Researcher: The target is a plasmid pRiA4b ORF-3 family protein from Haliscomenobacter: MASLQLKVQLEGINPLIWRTFQIDQTETFFDLHEILQIVMGWENAHLFEFQIKERKIGLLPDEEEMWDTDANLEDSESIMLIDLNLQVGDTLRYIYDFGDHWGHLLTVEKITTEETDCPICLGGARNCPPEDCGGAPGYADFLDALKNPNHPQHEEIIDWIEEFDPEDFDMGETNEILQEFNDWRQDLFLEEE

The starting design is a 63-residue minibinder: RLRRIYREAREQLMANPNGSDREIIEELLAAFQEMLEMVKDKRPYLARLLRNSIEYAKRLLKR

Predicted starting complex, target first:
Amino acid sequence: MASLQLKVQLEGINPLIWRTFQIDQTETFFDLHEILQIVMGWENAHLFEFQIKERKIGLLPDEEEMWDTDANLEDSESIMLIDLNLQVGDTLRYIYDFGDHWGHLLTVEKITTEETDCPICLGGARNCPPEDCGGAPGYADFLDALKNPNHPQHEEIIDWIEEFDPEDFDMGETNEILQEFNDWRQDLFLEEE
Amino acid sequence: RLRRIYREAREQLMANPNGSDREIIEELLAAFQEMLEMVKDKRPYLARLLRNSIEYAKRLLKR
């Protein structure tokens, strides 16, 4: 099947935090979510939703919780990218964490006829914000605290900086993670062990 | 084996979203940390999953 090259851009932050990656069109939106968590660097600790035009695609709640559910929510485990007939230039939005509201703009940059068995990261810039930092405004405050020794939270943030560089992105490591993610999901279909 | 053990431990952790059973969460945290030490350079995706679960457990214990 044909592959898509997608660019993901994290909204509300400048300079831009972005990635480009290649994915098979037969991937479900649930797997696209999993791949986005890997390439961006999120911890997969919150709910998500894809939005394209008036469609919303995410995780359906258990029937016990359906009374509070948006009636238009479609099941990310049942819809493949190919079902949307995406074209170069098409965009969709990916919302991660409804509290912090991390919006991501996805753009279809290229469509190829070559199949790919494994998602591949092709490029990127800048580190993912820390989980639960309060969205883009909270991340701006976090960075200010990190840079300013006189900031009231500077000492607390410094205890963490050995683990965080705002400019860091390791594509090689990302691709090693993507390869094993792919192996894991293929092993679930092949009876190993 | 390790994959299955990880999945079962993660499910148990996610069944405690408010951190109400601290002893169970502390036991799961220790198990994730032990697994991470076993695999970290050998299994990058599993190591990523373990680090994520460790951080989640730590946040629950801070409540």

Where do they meet?

Modeller: Mostly along binder helix 3. Its Tyr45 lies among the target's Ile38, Ile177, Phe181 and Trp184, while binder arginines reach the surrounding acidic residues and backbone. Every structure and outcome here is computed rather than measured. Each variant is compared with the template, the best design so far.

Researcher: Binder Arg7, in helix 1, only grazes target Leu188. Would R7W be preferred over the template?

Modeller: No, the template is predicted to bind better. The variant cannot be placed reliably on the target, so there are no contacts to explain why.

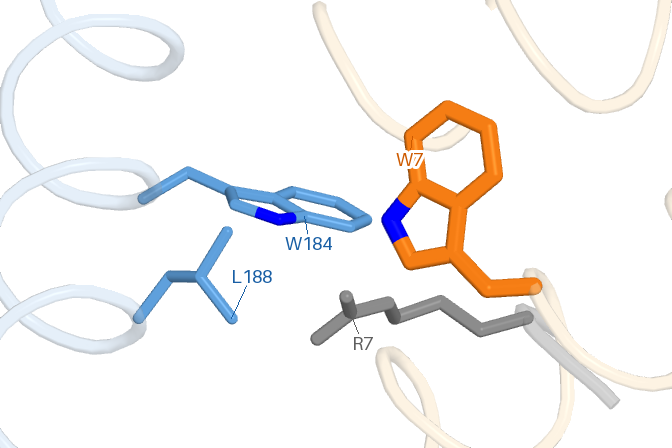
R7W beside target Trp184 and Leu188, with the old side chain gray, the new one orange and target residues blue. Here and below, any dashes link polar atoms that lie close in one sampled model; a bond that most other predictions lack is treated as absent in the text.

Researcher: What is the predicted consequence of R7E at that same position?

Modeller: Improvement, so R7E enters the template. Glu7 merely brushes target Trp184. The benefit may instead come from pairing with nearby arginines in its own helix, which neither arginine nor tryptophan can do through charge.

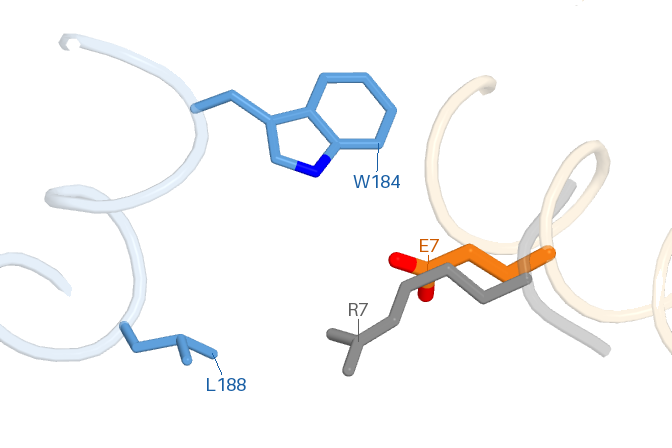
R7E with target Trp184 and Leu188.

Researcher: Binder Arg10, a turn along, lightly touches target Asn44. What does R10T do to affinity?

Modeller: Reduces it, by prediction. Thr10 has no consistent target contact. Binder Tyr6 now meets target Trp184, but binder Arg48 loses its hold on target Ile38's backbone and on Gly41. Threonine is a poorer helix former, which might unsettle the binder.

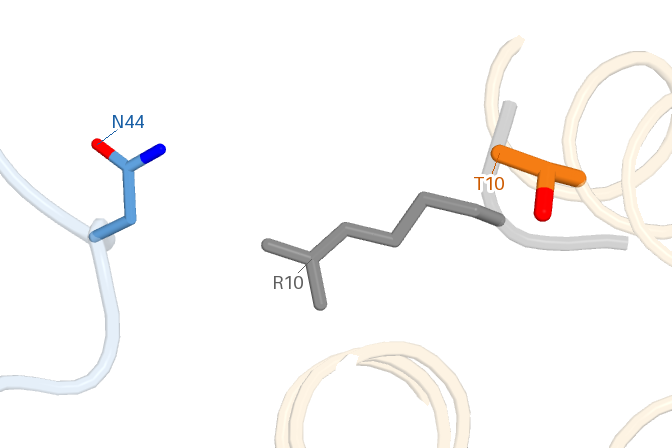
R10T near target Asn44.

Researcher: Binder Tyr45 rests against target Ile38, Ile177, Glu180, Phe181 and Trp184, and its backbone hydrogen-bonds to Glu180. Would Y45I be preferred?

Modeller: No, the template is predicted to bind far better. The variant has no dependable pose. Isoleucine is hydrophobic, but probably too short to fill the ring's place.

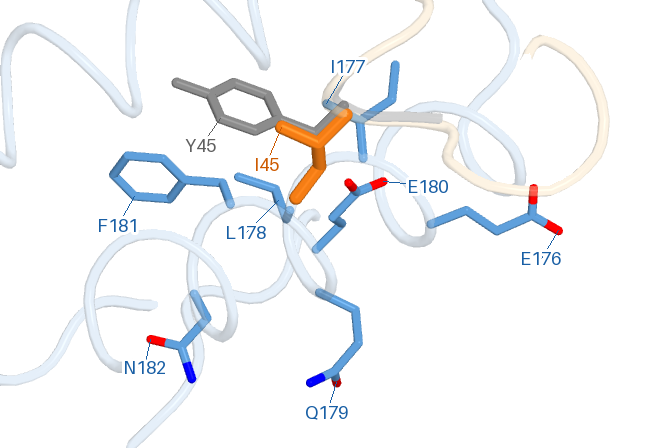
Y45I laid onto the template's pose, with target residues Glu176 through Asn182.

Researcher: Binder Arg59, late in helix 3, forms salt bridges with target Glu43 and Asp132. How would you sum up R59M?

Modeller: A decline in predicted binding. Met59 finds no lasting partner and the pose shifts. Binder Arg3 gains contact with target Leu188, and binder Leu46 a backbone hydrogen bond to target Glu180, but binder Arg48 and Asn52 lose contacts. The charge likely anchors this end of the helix.

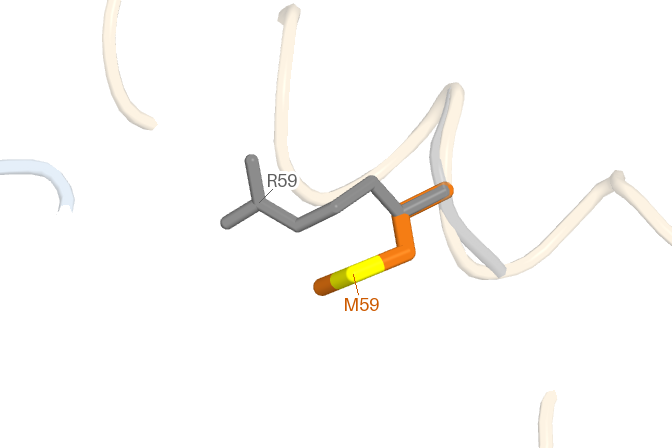
R59M, with the old binder laid onto the new pose and no target residue near enough to draw.

Researcher: Back at binder Tyr45, in its largely hydrophobic pocket, what does Y45K do to affinity?

Modeller: Reduces it greatly in the prediction, with no credible placement. Burying a charge where the ring sat is probably costly.

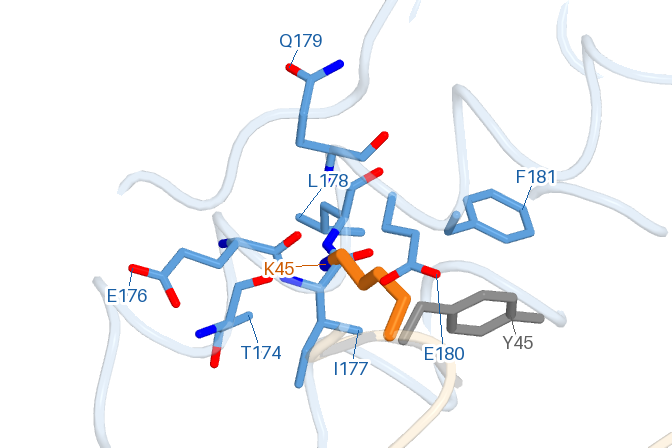
Y45K laid onto the template's pose, with target residues including Ile177, Glu180 and Phe181.

Researcher: Binder Arg3, in helix 1, lies against target Trp184 and hydrogen-bonds to its backbone. Would R3F be favored?

Modeller: No, the template is expected to bind better. Phe3 still touches Trp184, but the hydrogen bond goes, and binder Leu46 and Leu49 lose contact with that tryptophan. This position seems to need a hydrogen-bond donor as well as bulk.

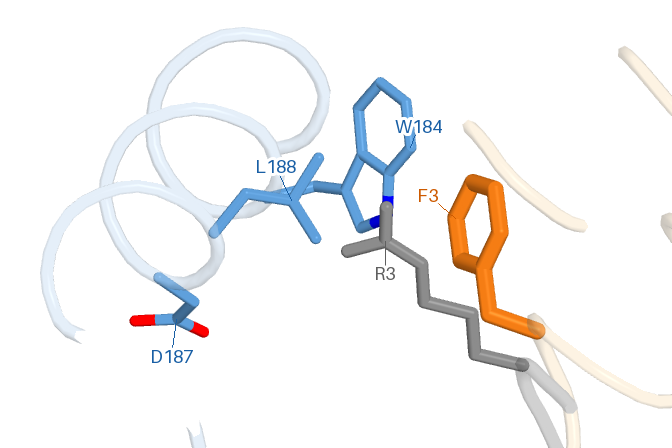
R3F with target Trp184, Asp187 and Leu188.

Researcher: In the template's helix 3, Pro44 sits against target Glu176 and Ile177, and Asn52 against target Glu43. Your short verdict on P44K with N52K?

Modeller: A steep decline in predicted binding, with no trustworthy pose. Proline may suit the start of this helix, but the effects of the two mutations cannot be separated.

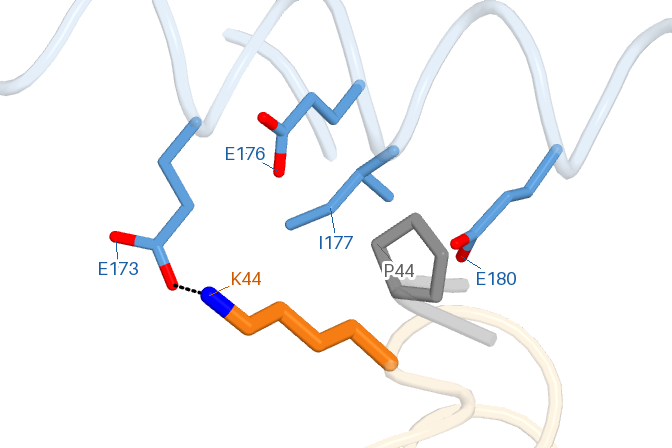
P44K with target Glu173, Glu176, Ile177 and Glu180.

Researcher: Arg1, at the binder's tip, makes no persistent target contact. What does R1S do to affinity?

Modeller: Raises it, as modelled, and R1S joins R7E in the template. Ser1 only skims target Glu193, too little to explain the gain. Serine may help cap the start of helix 1.

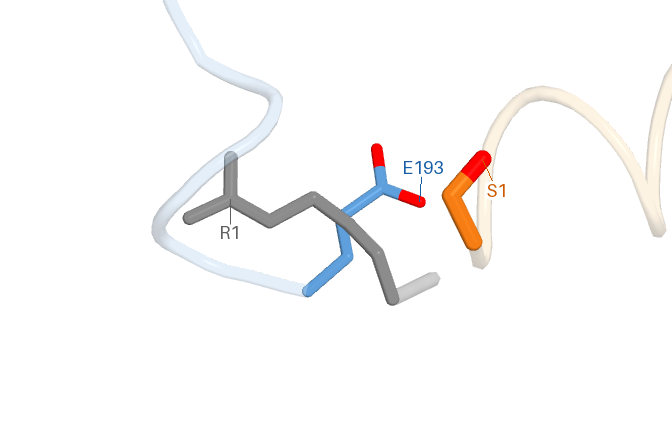
R1S near target Glu193.

Researcher: Binder Arg43, in the loop before helix 3, leans on target Glu180 and forms a salt bridge with it. Would R43N be preferred?

Modeller: No, the template is predicted to bind far better. Asn43 just grazes target Trp184, and the binder shifts. Its Met14 reaches target His46 and Leu47, and its Arg48 pairs with Glu180 instead. However, binder Arg3 and Tyr45 lose their hydrogen bonds, and Pro44 leaves target Glu176. The original salt bridge probably holds the binder in register.

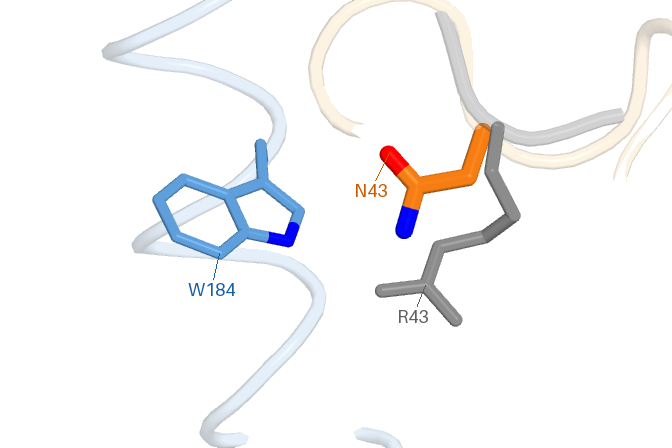
R43N near target Trp184, with the old binder laid onto the new pose.

Researcher: In helix 3, binder Leu46 touches target Trp184. Binder Arg48 hydrogen-bonds to the target backbone at Gln37, Ile38 and Trp42, and contacts Gly41 and Ile177. A verdict on L46F with R48K?

Modeller: Improvement, in predicted binding, and both enter the template. Phe46 lies against Trp184, and its backbone hydrogen-bonds to target Glu180. Lys48 keeps only the hydrogen bond to Trp42 and nestles against Ile38 and Ile177. Better nonpolar packing may outweigh the lost bonds, though neither mutation can be credited alone.

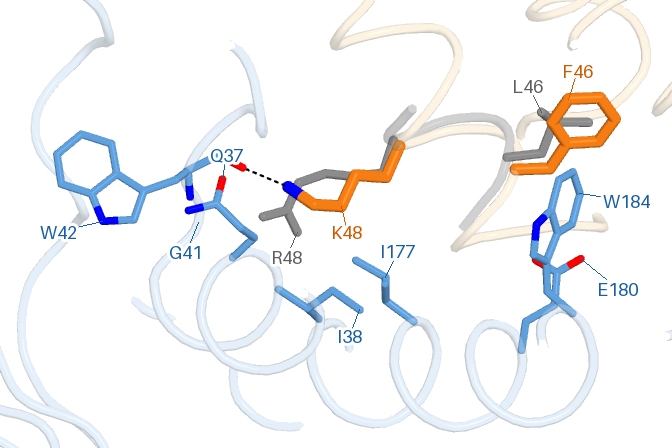
L46F and R48K with target Gln37, Ile38, Gly41, Trp42, Ile177, Glu180 and Trp184.

Researcher: Binder Arg3 still hydrogen-bonds to target Trp184, and binder Arg43 pairs with target Glu180. What does R3I with R43W do to affinity?

Modeller: Reduces it sharply, by prediction. Ile3 and Trp43 touch the same partners, but the hydrogen bond and salt bridge are gone, and binder Pro44 loses contact with Glu180. As the single mutations here suggested, the polar interactions seem to matter, though each one's share is unknown.

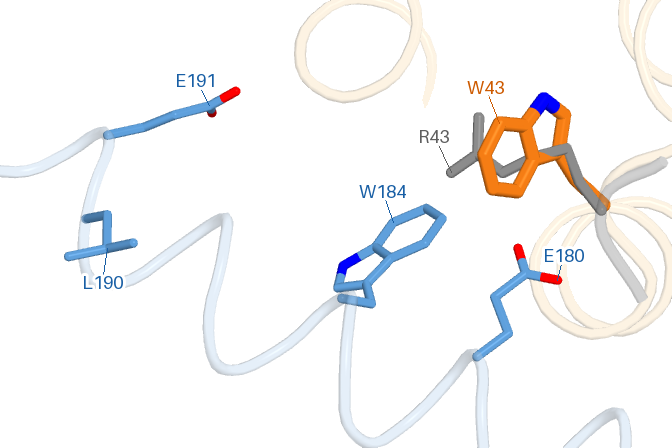
R43W with target Trp184, Glu180, Leu190 and Glu191.

Researcher: Binder Glu7 hardly touches target Trp184. Would E7R, restoring the starting residue, be preferred?

Modeller: No, the template is predicted to bind better, even though Arg7 forms a salt bridge with target Glu192. That fits the idea that glutamate helps within the binder. An added contact need not improve a design.

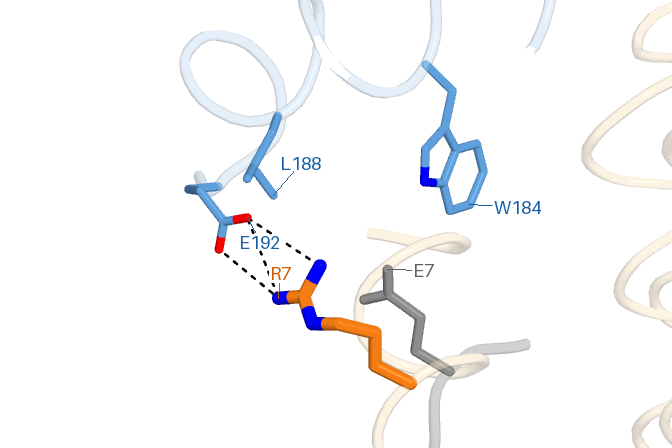
E7R with target Trp184, Leu188 and Glu192.

Researcher: Binder Tyr45 still lies among target Ile38, Ile177, Glu180, Phe181 and Trp184. How would you sum up Y45L?

Modeller: A large decline in computed binding, with no reliable pose. Leucine suits helices better than isoleucine does, so the missing ring is the likelier problem.

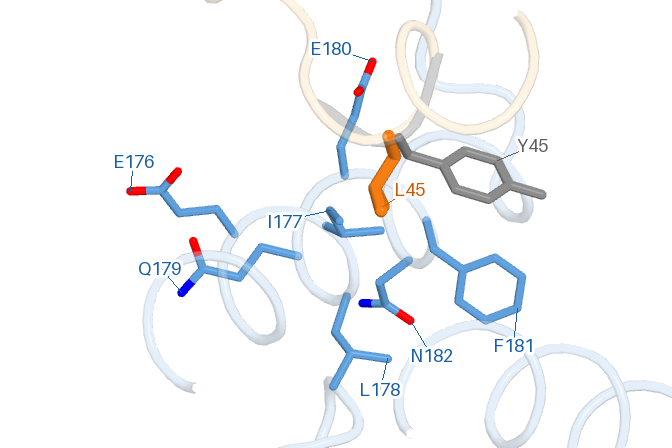
Y45L laid onto the template's pose, with target residues Glu176 through Asn182.

Researcher: Binder Pro44 now contacts target Glu176, Ile177 and Glu180, while binder Asn52 touches target Glu43 and hydrogen-bonds to its backbone. What does P44L with N52Q do to affinity?

Modeller: Reduces it greatly, as modelled. Leu44 keeps Glu176 and Ile177 and hydrogen-bonds through its backbone to Glu180. Gln52 keeps the Glu43 contacts and adds target Asn44. Yet binder Lys48 loses Ile177, and binder Arg59 its salt bridge to Glu43. Either larger residue might disturb the helix's fit.

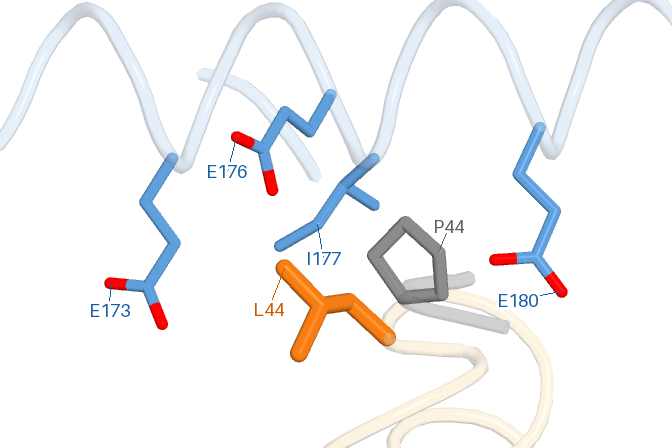
P44L with target Glu173, Glu176, Ile177 and Glu180.

Researcher: Y45A replaces the binder's ring in that hydrophobic pocket with a methyl side chain. Would it be preferred?

Modeller: No, the template is expected to bind far better. No convincing pose emerges, presumably because alanine leaves the pocket empty.

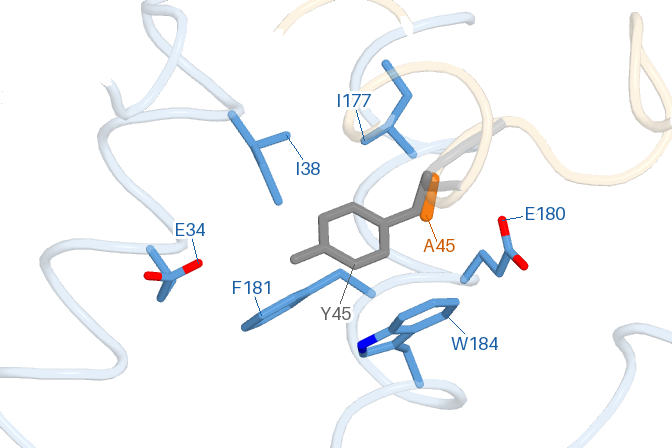
Y45A laid onto the template's pose, with target Glu34, Ile38, Ile177, Glu180, Phe181 and Trp184.

Researcher: Which design ranks highest overall?

Modeller: The one carrying R1S, R7E, L46F and R48K. Its interface is modelled with confidence, and it is predicted to bind far better than the start: SLRRIYEEAREQLMANPNGSDREIIEELLAAFQEMLEMVKDKRPYFAKLLRNSIEYAKRLLKR

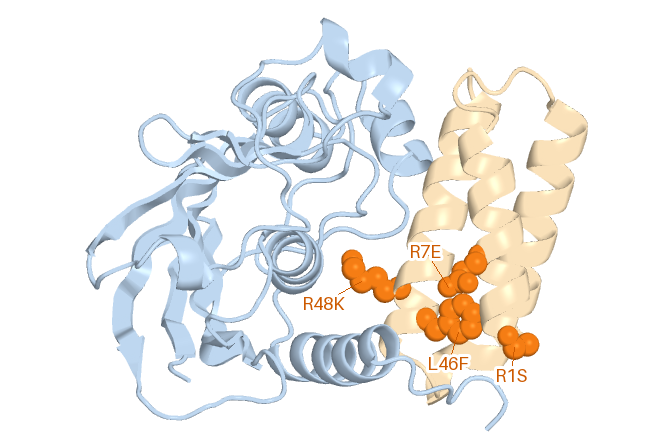
The final complex, with the target pale blue, the binder pale orange and side chains differing from the start as orange spheres.

Researcher: So what does this target want from a binder?

Modeller: The predictions favor a helix that sets Tyr45 among the target's Ile38, Ile177, Phe181 and Trp184. Isoleucine, leucine, lysine and alanine all fare far worse there, which suggests a large aromatic ring is needed. Beside it, binder Phe46 and Lys48 are favored as a pair, and Leu49 also covers target Trp184.

Around that core, they favor long, positively charged hydrogen-bond donors on the binder: Arg43 for target Glu180, Arg59 for target Glu43 and Asp132, and Arg3 for the backbone of target Trp184. At the binder's margins, they prefer Ser1, Glu7 and Arg10, so positive charge does not help everywhere. They argue against swapping the anchoring arginines for neutral residues, and against replacing binder Pro44 and Asn52 together with larger side chains.